# Antibody substitutions against a DUF4911 protein

The target is a DUF4911 domain-containing protein from Desulfonatronovibrionaceae, possibly a single domain of it. The site spans strands, a neighboring helix and nearby loops.

Target sequence: MSFTPLFSRRVYVELERKDIALFKFLLESMDNLAYMSVVDKYRAVVQLVYAPGSEDDLDNFLAAAGREINLKVVYRGALKNEKNF

Starting antibody Fv: VH: EVQLVESGGGLVQPGGSLRLSCAASGFNFTSYAMNWVRQAPGKGLEWVGEIRNKSYSYTTHYAESVKGRFTISRDDSKNSLYLQMNSLKTEDTAVYYCARGYVGVNRDGTTYITIGPWGQGTTVTVSS VL: DIVMTQTPLSLSVTPGQPASISCKSSQSLLTDYGAYMLNWVLQKPGQSPQRLIYEASTRDSGVPDRFSGSGSGTDFTLKISRVEAEDVGVYYCMQGYGSVTFGQGTKLEIK

Backbone model:
Amino acid sequence: MSFTPLFSRRVYVELERKDIALFKFLLESMDNLAYMSVVDKYRAVVQLVYAPGSEDDLDNFLAAAGREINLKVVYRGALKNEKNF
Amino acid sequence: EVQLVESGGGLVQPGGSLRLSCAASGFNFTSYAMNWVRQAPGKGLEWVGEIRNKSYSYTTHYAESVKGRFTISRDDSKNSLYLQMNSLKTEDTAVYYCARGYVGVNRDGTTYITIGPWGQGTTVTVSS
Amino acid sequence: DIVMTQTPLSLSVTPGQPASISCKSSQSLLTDYGAYMLNWVLQKPGQSPQRLIYEASTRDSGVPDRFSGSGSGTDFTLKISRVEAEDVGVYYCMQGYGSVTFGQGTKLEIK
């Protein structure tokens, strides 16, 4: 499904490389929660872009995913359109 | 909807101890760092310290003015933040605010701290 | 620690007129994420502090668009395009790089 969120927020999540595909699959099973991009494939850092007001749903998703995947949030902020990592 | 309610303030003599609590609701408490910020009467805001969440091993950091005397802790099962204040001084007199935060990390390991939303505060008076 | 210098410390403004507050940090607040760890916080009389701006220029939810933040490196500015009576209070800049430091505050009053 192609979805362009009404973005103003971003979260960066550090994973293990082996888990990126599973994490993407888990995220995509959620109804338009966030848009994911890989921003550093060697450290396995991904960017999740989401709409304001979805922070609780996103945090709940990350907590649930964190039971299956070793993950850590390494940044929260507004979306910037250049020079990430 | 984020609510942070501090309690435990009061009058205490210099050299005494006091424990502040902050009850959190309306957000996923375990996903966030938590902070204490204080404001002496008629003065500006002063950061007291932070405690990080489980992903950062609950590490703590303190302002130099309170290091060694204050201890921040949390209980994720109770959505609660605590500040243990020992060896209190008259300059510790302030309104103490609980505040939500989160931790970020640059690639070189340097961390950053954000603060907000804030609670309503609890007043600590250290006076003979 | 990073020193935050805020000017002016006091402003008296006629309603409807603009206001501008400056904040300077003793070192750069730029993160690897392309953001400056500079926040603007308002404390209205008798209230708890509230964040207005984060990452130097991003308004928090519910903050009117008459508030804008700008700056880079070490020099940051908060502007209020048209001051209203409800904007009265003390404005603090705040950095969160490694630790947290607030500016001294700027008291904004209606003249």
């Amino acid at each position: 499904m192609s979805f362009t969120p009404l973005f103003s927020r971003r979260v960066y999540v550090e994973l293990e490389r082996k888990d990126i595909a599973l994490f993407k699959f888990l995220l995509e099973s959620m109804d338009n929660l966030a848009y994911m991009s890989v921003v550093d494939k060697y450290r396995a850092v991904v960017q999740l872009v989401y709409a304001p007001g979805s922070e609780d749903d996103l945090d709940n998703f990350l907590a649930a995913a964190g039971r299956e995947i070793n993950l850590k949030v390494v940044y929260r902020g507004a979306l910037k359109n250049e020079k990430n990592f | 909807e984020v609510q942070l309610v501090e309690s435990g303030g009061g009058l205490v003599q210099p050299g005494g101890s006091l424990r502040l609590s902050c009850a959190a609701s309306g957000f996923n408490f375990t996903s966030y760092a938590m902070n204490w910020v204080r404001q002496a009467p008629g003065k500006g805001l002063e950061w007291v310290g932070e405690i990080r969440n489980k992903s950062y091993s609950y590490t703590t950091h303190y302002a130099e003015s309170v290091k060694g005397r204050f201890t921040i802790s949390r209980d994720d099962s109770k959505n609660s933040l605590y500040l243990q204040m020992n060896s209190l001084k008259t300059e510790d007199t302030a309104v103490y605010y609980c505040a939500r935060g989160y931790v970020g990390v640059n690639r070189d390991g340097t961390t950053y701290i954000t603060i907000g939303p804030w609670g309503q505060g609890t007043t600590v008076t250290v006076s003979s | 620690d990073i020193v935050m210098t805020q000017t002016p410390l006091s402003l008296s403004v006629t309603p409807g007129q603009p206001a501008s507050i400056s904040c300077k940090s003793s070192q750069s607040l730029l993160t690897d994420y392309g953001a400056y760890m500079l926040n603007w916080v308002l404390q209205k009389p008798g209230q708890s502090p509230q964040r207005l701006i984060y990452e130097a220029s991003t308004r928090d939810s519910g903050v009117p668009d008459r508030f804008s933040g700008s700056g880079s490196g070490t020099d940051f500015t908060l502007k209020i395009s048209r001051v209203e009576a409800e904007d009265v209070g003390v404005y603090y800049c705040m950095q969160g790089y490694g630790s947290v430091t607030f500016g001294q505050g700027t008291k904004l009053e209606i003249k």

Numbering runs sequentially along each chain, and antibody residues are marked heavy or light. All structures and binding changes are computed rather than measured, reflecting how a structure prediction model rates each interface. Each design is built on and compared with the best so far, called the reference.

## Heavy Y56I

What does heavy Y56I do in CDR-H2? Predicted affinity falls sharply. Heavy Tyr56 lies against target Lys72 and hydrogen-bonds to the backbone of target Val73. Isoleucine lacks both ring and hydroxyl, which may be why the antibody can no longer be placed reliably.

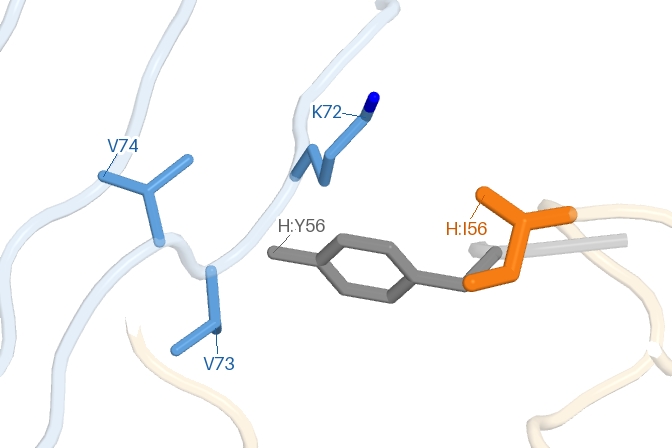
Heavy Y56I is overlaid on the reference pose, with the old side chain gray, the new one orange and target Lys72, Val73 and Val74 blue. Dashes in these pictures mark polar contacts in a single prediction; only those that persist from model to model count as bonds in the text.

## Light Y33L and S61R

How do light Y33L in CDR-L1 and light S61R in CDR-L2 fare together? The pair is expected to reduce affinity greatly. Light Tyr33 contacts target Tyr12, Tyr75 and Phe85 and hydrogen-bonds to the target Val74 backbone, while light Ser61 has no consistent partner. The new pose is uncertain, and neither substitution can be blamed alone.

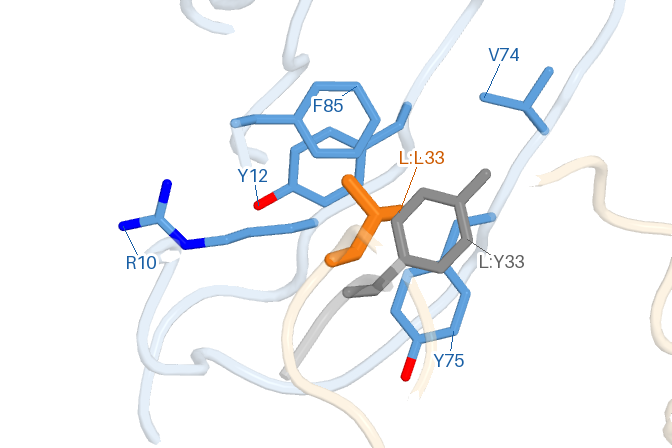
Light Y33L is shown with target Tyr12, Val74, Tyr75 and Phe85.

## Light Y33F

What about light Y33F? Predicted binding is essentially unchanged, so tyrosine stays. Phenylalanine loses the hydrogen bond but touches target Val74 and the same aromatic cluster, suggesting that the ring matters more than its hydroxyl.

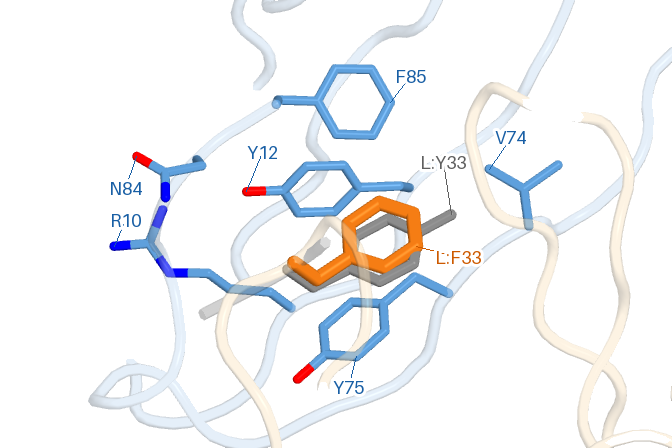
Light Y33F appears beside target Tyr12, Val74, Tyr75 and Phe85.

## Heavy S31Q

What follows from heavy S31Q in CDR-H1? Predicted affinity rises, and this design becomes the reference. Like serine, heavy Gln31 contacts target Asp59 and hydrogen-bonds through its backbone to target Arg76, but it also reaches target Ala63. Covering more of the helix plausibly helps, although heavy Asn28 loses contact with target Asp59.

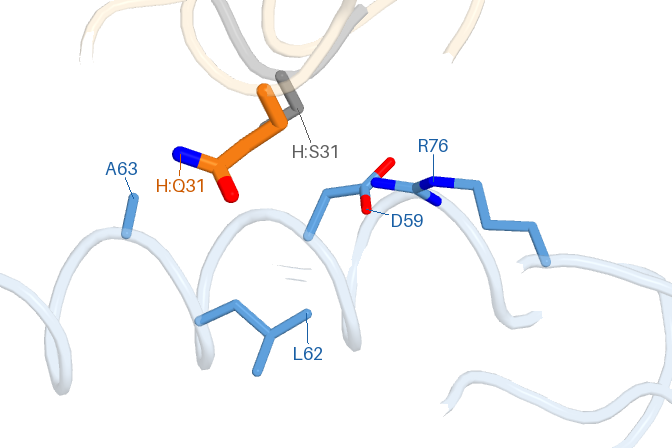
Heavy S31Q is shown with target Asp59, Leu62, Ala63 and Arg76.

## Light Y33F alongside heavy Gln31

How does light Y33F behave in this new background? Predicted binding is about the same, and tyrosine is retained. The ring meets target Tyr12, Val74 and Tyr75. Hydrogen bonds to target Arg10 and Val74 disappear, as do the contact with target Phe85 and the bond between light Thr58 and target Lys80, apparently at little cost.

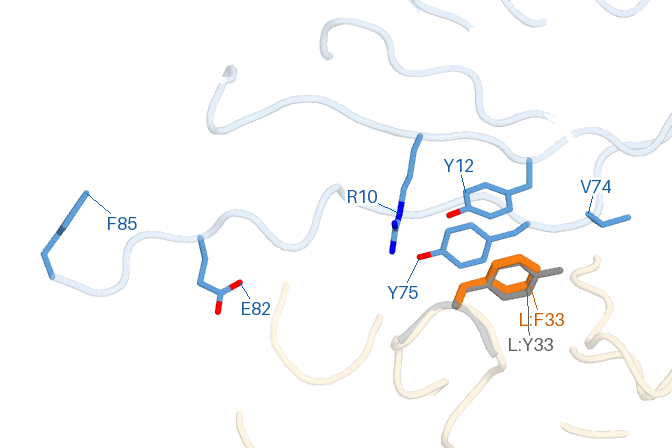
Light Y33F is drawn with target Arg10, Tyr12, Val74, Tyr75 and Phe85.

## Heavy N28D

What does heavy N28D change in CDR-H1? Predicted binding is much reduced. Heavy Asn28 hydrogen-bonds to target Asn60, whereas the aspartate design has no dependable pose. A negative charge may be unwelcome beside a target helix already carrying Glu55, Asp56 and Asp59.

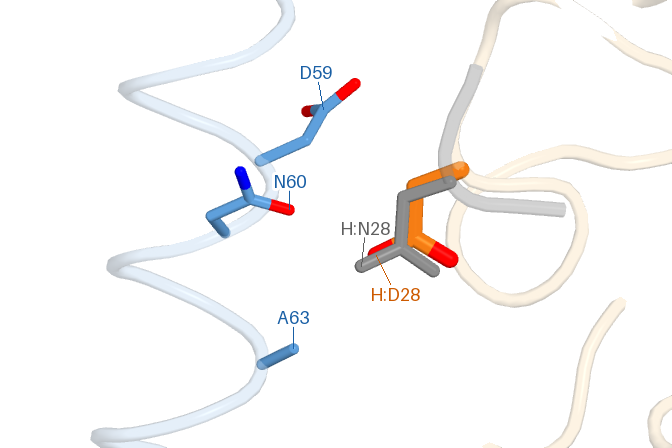
Heavy N28D appears with target Asp59, Asn60 and Ala63.

## Heavy Y102L

How does CDR-H3 respond to heavy Y102L? Predicted affinity holds roughly level, and the reference stands. Leucine rests against target Arg76 as tyrosine does. Light Ala35 gains contact with target Tyr75 as heavy Tyr112 loses it, and heavy Gln31 loses its backbone bond to target Arg76.

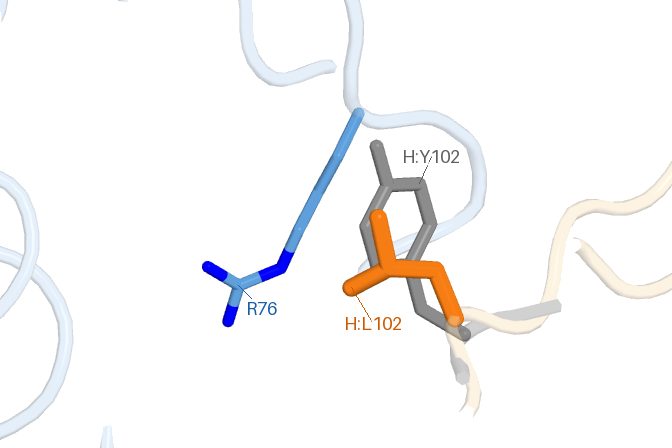
Heavy Y102L is shown beside target Arg76.

## Heavy Y56D

What happens with heavy Y56D? It is expected to reduce affinity substantially. Aspartate still touches target Lys72 and adds a salt bridge to it, but loses the bond to the target Val73 backbone. Elsewhere, heavy Tyr102 gains contact with target Tyr75, while hydrogen bonds to target Arg10 and Phe85 vanish. Charge pairing seems a poor replacement for tyrosine's reach and ring.

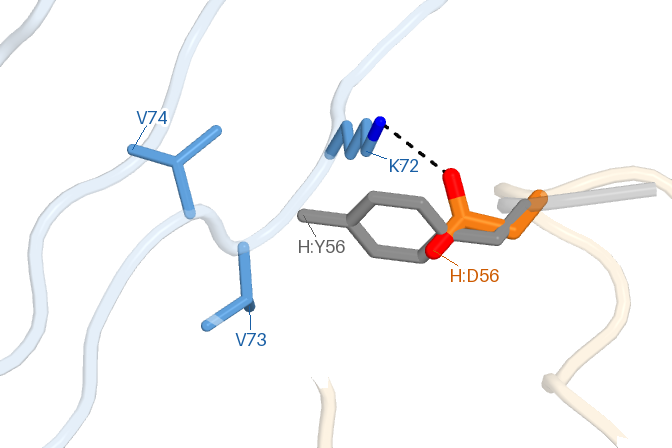
Heavy Y56D is drawn with target Lys72, Val73 and Val74.

## Heavy S55Y and light Y33S

What if heavy S55Y in CDR-H2 accompanies light Y33S? Predicted affinity falls steeply, and no trustworthy pose emerges. Heavy Ser55 sits against target Lys72, where tyrosine might crowd, while light Ser33 offers no ring to the target's aromatic cluster. Either or both could be responsible.

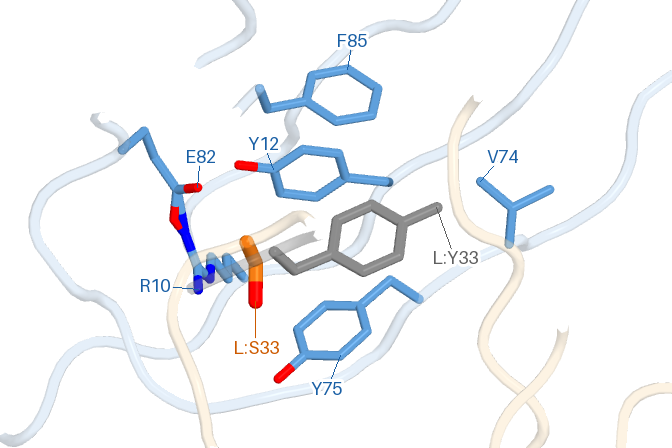
Light Y33S is overlaid on the reference pose near target Tyr12, Tyr75 and Phe85.

## Heavy Y102T

Where does heavy Y102T lead? Predicted binding is improved, and threonine is carried forward. Tyrosine, leucine and threonine all contact target Arg76, so a ring appears unnecessary here, but the contacts do not explain threonine's advantage.

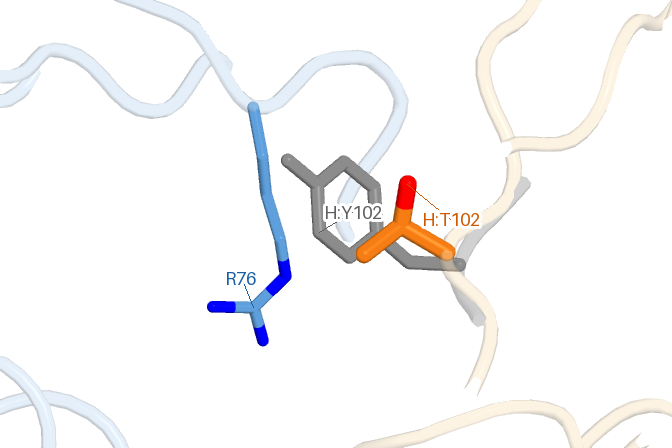
Heavy Y102T appears beside target Arg76.

## Light E55Y

What does light E55Y do in CDR-L2? Predicted binding is greatly reduced. Light Glu55 forms a salt bridge with target Lys80 and hydrogen-bonds to target Tyr75 and the target Ala78 backbone. Tyrosine leaves the pose unresolved, perhaps because a bulky neutral ring cannot reproduce that network.

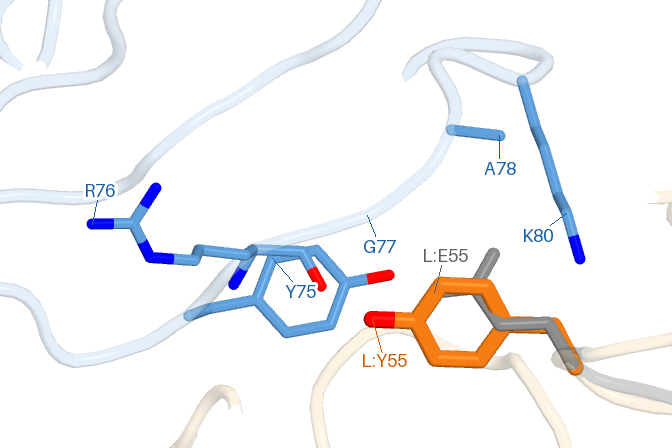
Light E55Y is overlaid on the reference pose with target Tyr75, Ala78 and Lys80.

## Light E55F and T58D

How does light E55F fare with light T58D? Predicted affinity falls far below the reference, and the placement is uncertain. Phenylalanine removes the carboxylate of light Glu55, while aspartate replaces a threonine that only grazes target Ala78 and Lys80. An acid farther along CDR-L2 apparently cannot compensate, though the two effects are not separated.

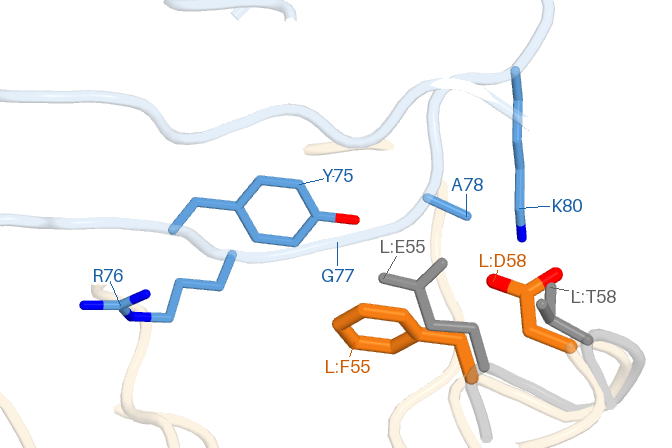
Light E55F and T58D are overlaid on the reference pose near target Tyr75, Ala78 and Lys80.

## Light G34D and S57D

What comes of light G34D in CDR-L1 with light S57D in CDR-L2? Together they are expected to enhance affinity, and both enter the reference. Neither original residue has a steady target partner. Now light Asp57 forms a salt bridge with target Lys80, light Asp34 brushes target Arg10 and Lys80, and light Glu55 gains a salt bridge to target Arg10. Added negative charge probably suits this basic patch, but neither substitution earns the credit alone.

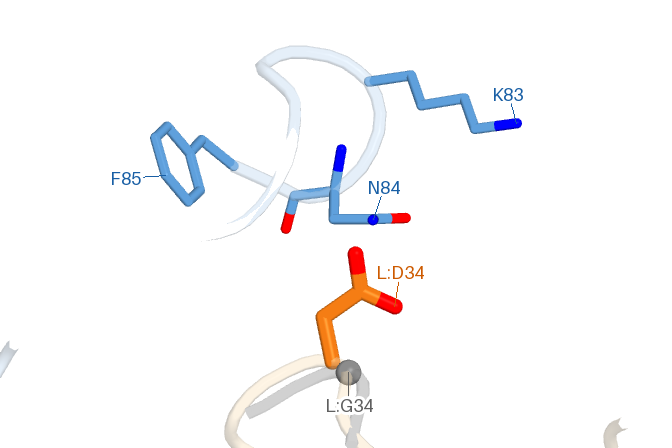
Light G34D is shown with target Lys83, Asn84 and Phe85.

## Heavy V103Y

What is the effect of heavy V103Y in CDR-H3? Predicted binding is reduced. Valine skims target Val73, Val74 and Tyr75, and tyrosine adds only a glancing contact with target Arg76. These faint contacts do not explain the decline.

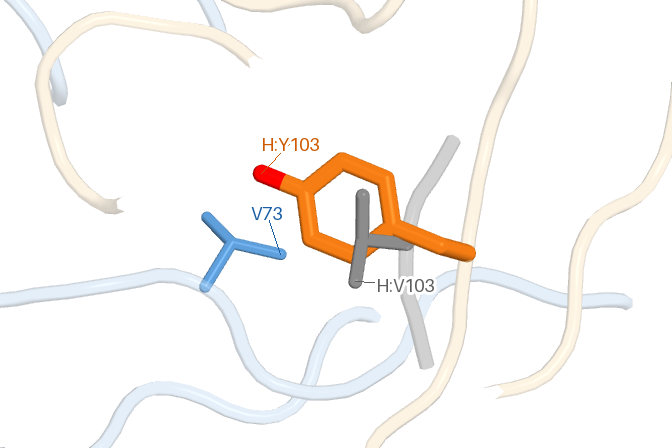
Heavy V103Y is drawn beside target Val73.

## Heavy G104S

How about the adjacent heavy G104S? Predicted binding is about unchanged, so glycine stays. Serine turns a marginal contact with target Tyr75 into a closer one, and light Tyr33 regains its bond to the target Val74 backbone. Possibly offsetting this, heavy Gln31, Arg107 and Tyr112 lose interactions with target Arg76, Arg43 and Tyr75, respectively.

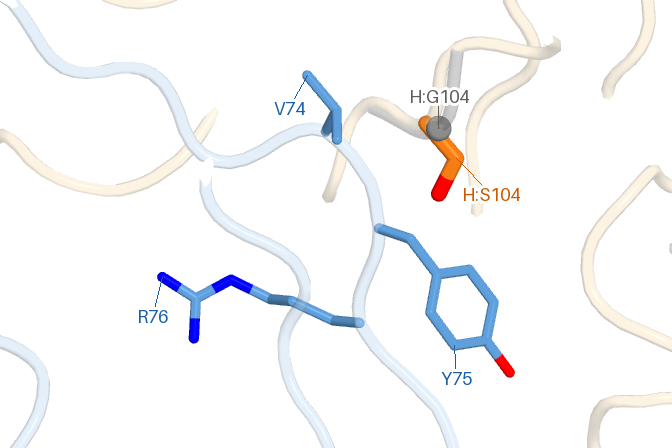
Heavy G104S appears with target Val74, Tyr75 and Arg76.

## Light E55S

What results from light E55S? Predicted affinity falls markedly. Glutamate bridges target Arg10 and Lys80, whereas serine makes no lasting target contact. The pose shifts, and light Tyr54 parts from target Ala78. Since small and large neutral replacements both fare poorly, glutamate's charge and reach probably matter.

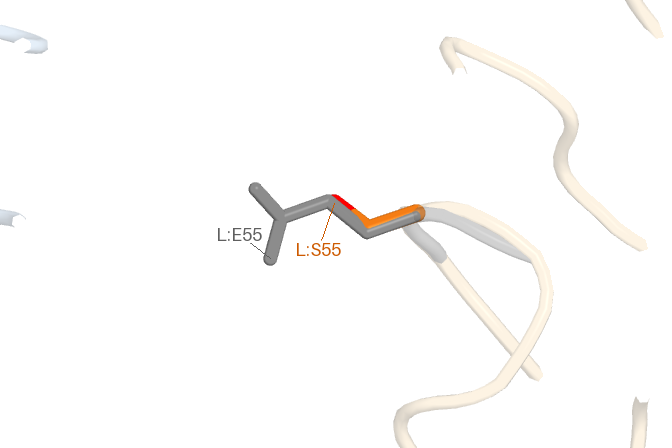
Light E55S is shown with the old binder overlaid on the new pose and no target residue drawn.

## Heavy F27Y

What does heavy F27Y bring to CDR-H1? Predicted affinity scarcely moves, and the reference is kept. Either ring only grazes target Asp56. Heavy Gln31 loses its backbone bond to target Arg76, and heavy Arg107 leaves target Arg43, shedding both packing and a possible repulsion.

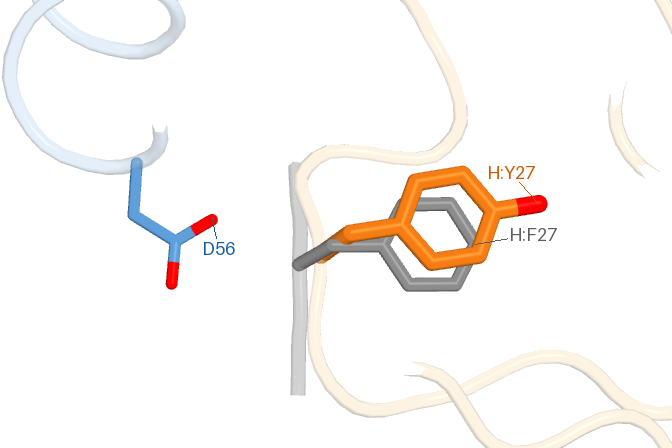
Heavy F27Y is drawn beside target Asp56.

## Heavy R100F and light Y54L

How do heavy R100F in CDR-H3 and light Y54L in the framework combine? The pair is expected to reduce affinity. Heavy Arg100's salt bridge to target Glu55 gives way to a nonpolar contact with target Leu6. Light Tyr54 lies against target Gly77 and Ala78, whereas leucine merely brushes target Phe7 and Ala78. Either loss could contribute.

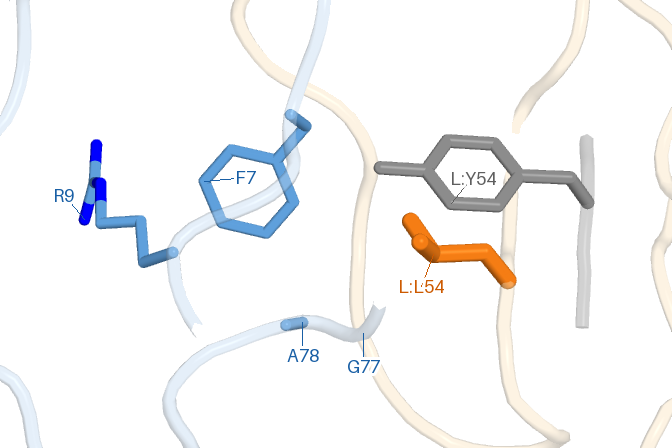
Light Y54L appears with target Phe7, Arg9, Gly77 and Ala78.

## Heavy S31Q and Y102T with light G34D and S57D

The best design carries these four substitutions. Its predicted binding is greatly improved over the start, and its interface is modelled with confidence.

Its sequence: VH: EVQLVESGGGLVQPGGSLRLSCAASGFNFTQYAMNWVRQAPGKGLEWVGEIRNKSYSYTTHYAESVKGRFTISRDDSKNSLYLQMNSLKTEDTAVYYCARGTVGVNRDGTTYITIGPWGQGTTVTVSS VL: DIVMTQTPLSLSVTPGQPASISCKSSQSLLTDYDAYMLNWVLQKPGQSPQRLIYEADTRDSGVPDRFSGSGSGTDFTLKISRVEAEDVGVYYCMQGYGSVTFGQGTKLEIK

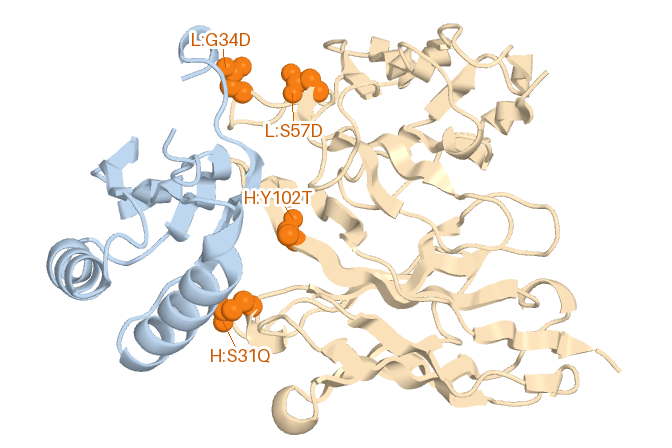
The whole complex shows the target in pale blue and the antibody in pale orange, with side chains that differ from the start as orange spheres.

## What the predictions favor

Along the target's strands, the predictions favor tyrosine at heavy 56, beside target Lys72 and Val73, and an aromatic ring at light 33, against target Tyr12 and Tyr75. Heavy Val105 adds a backbone pairing with target Val74, though it is never varied.

Near target Arg10 and Lys80, they favor acids: glutamate at light 55, supported by the aspartate pair at light 34 and 57. The acidic helix appears to suit neutral amides, asparagine at heavy 28 and glutamine at heavy 31. Beside target Arg76, threonine is the preferred residue among those tried at heavy 102.

The predictions argue against aspartate at heavy 28, isoleucine or aspartate at heavy 56, tyrosine at heavy 103, neutral replacements at light 55, and giving up heavy Arg100 and light Tyr54 together.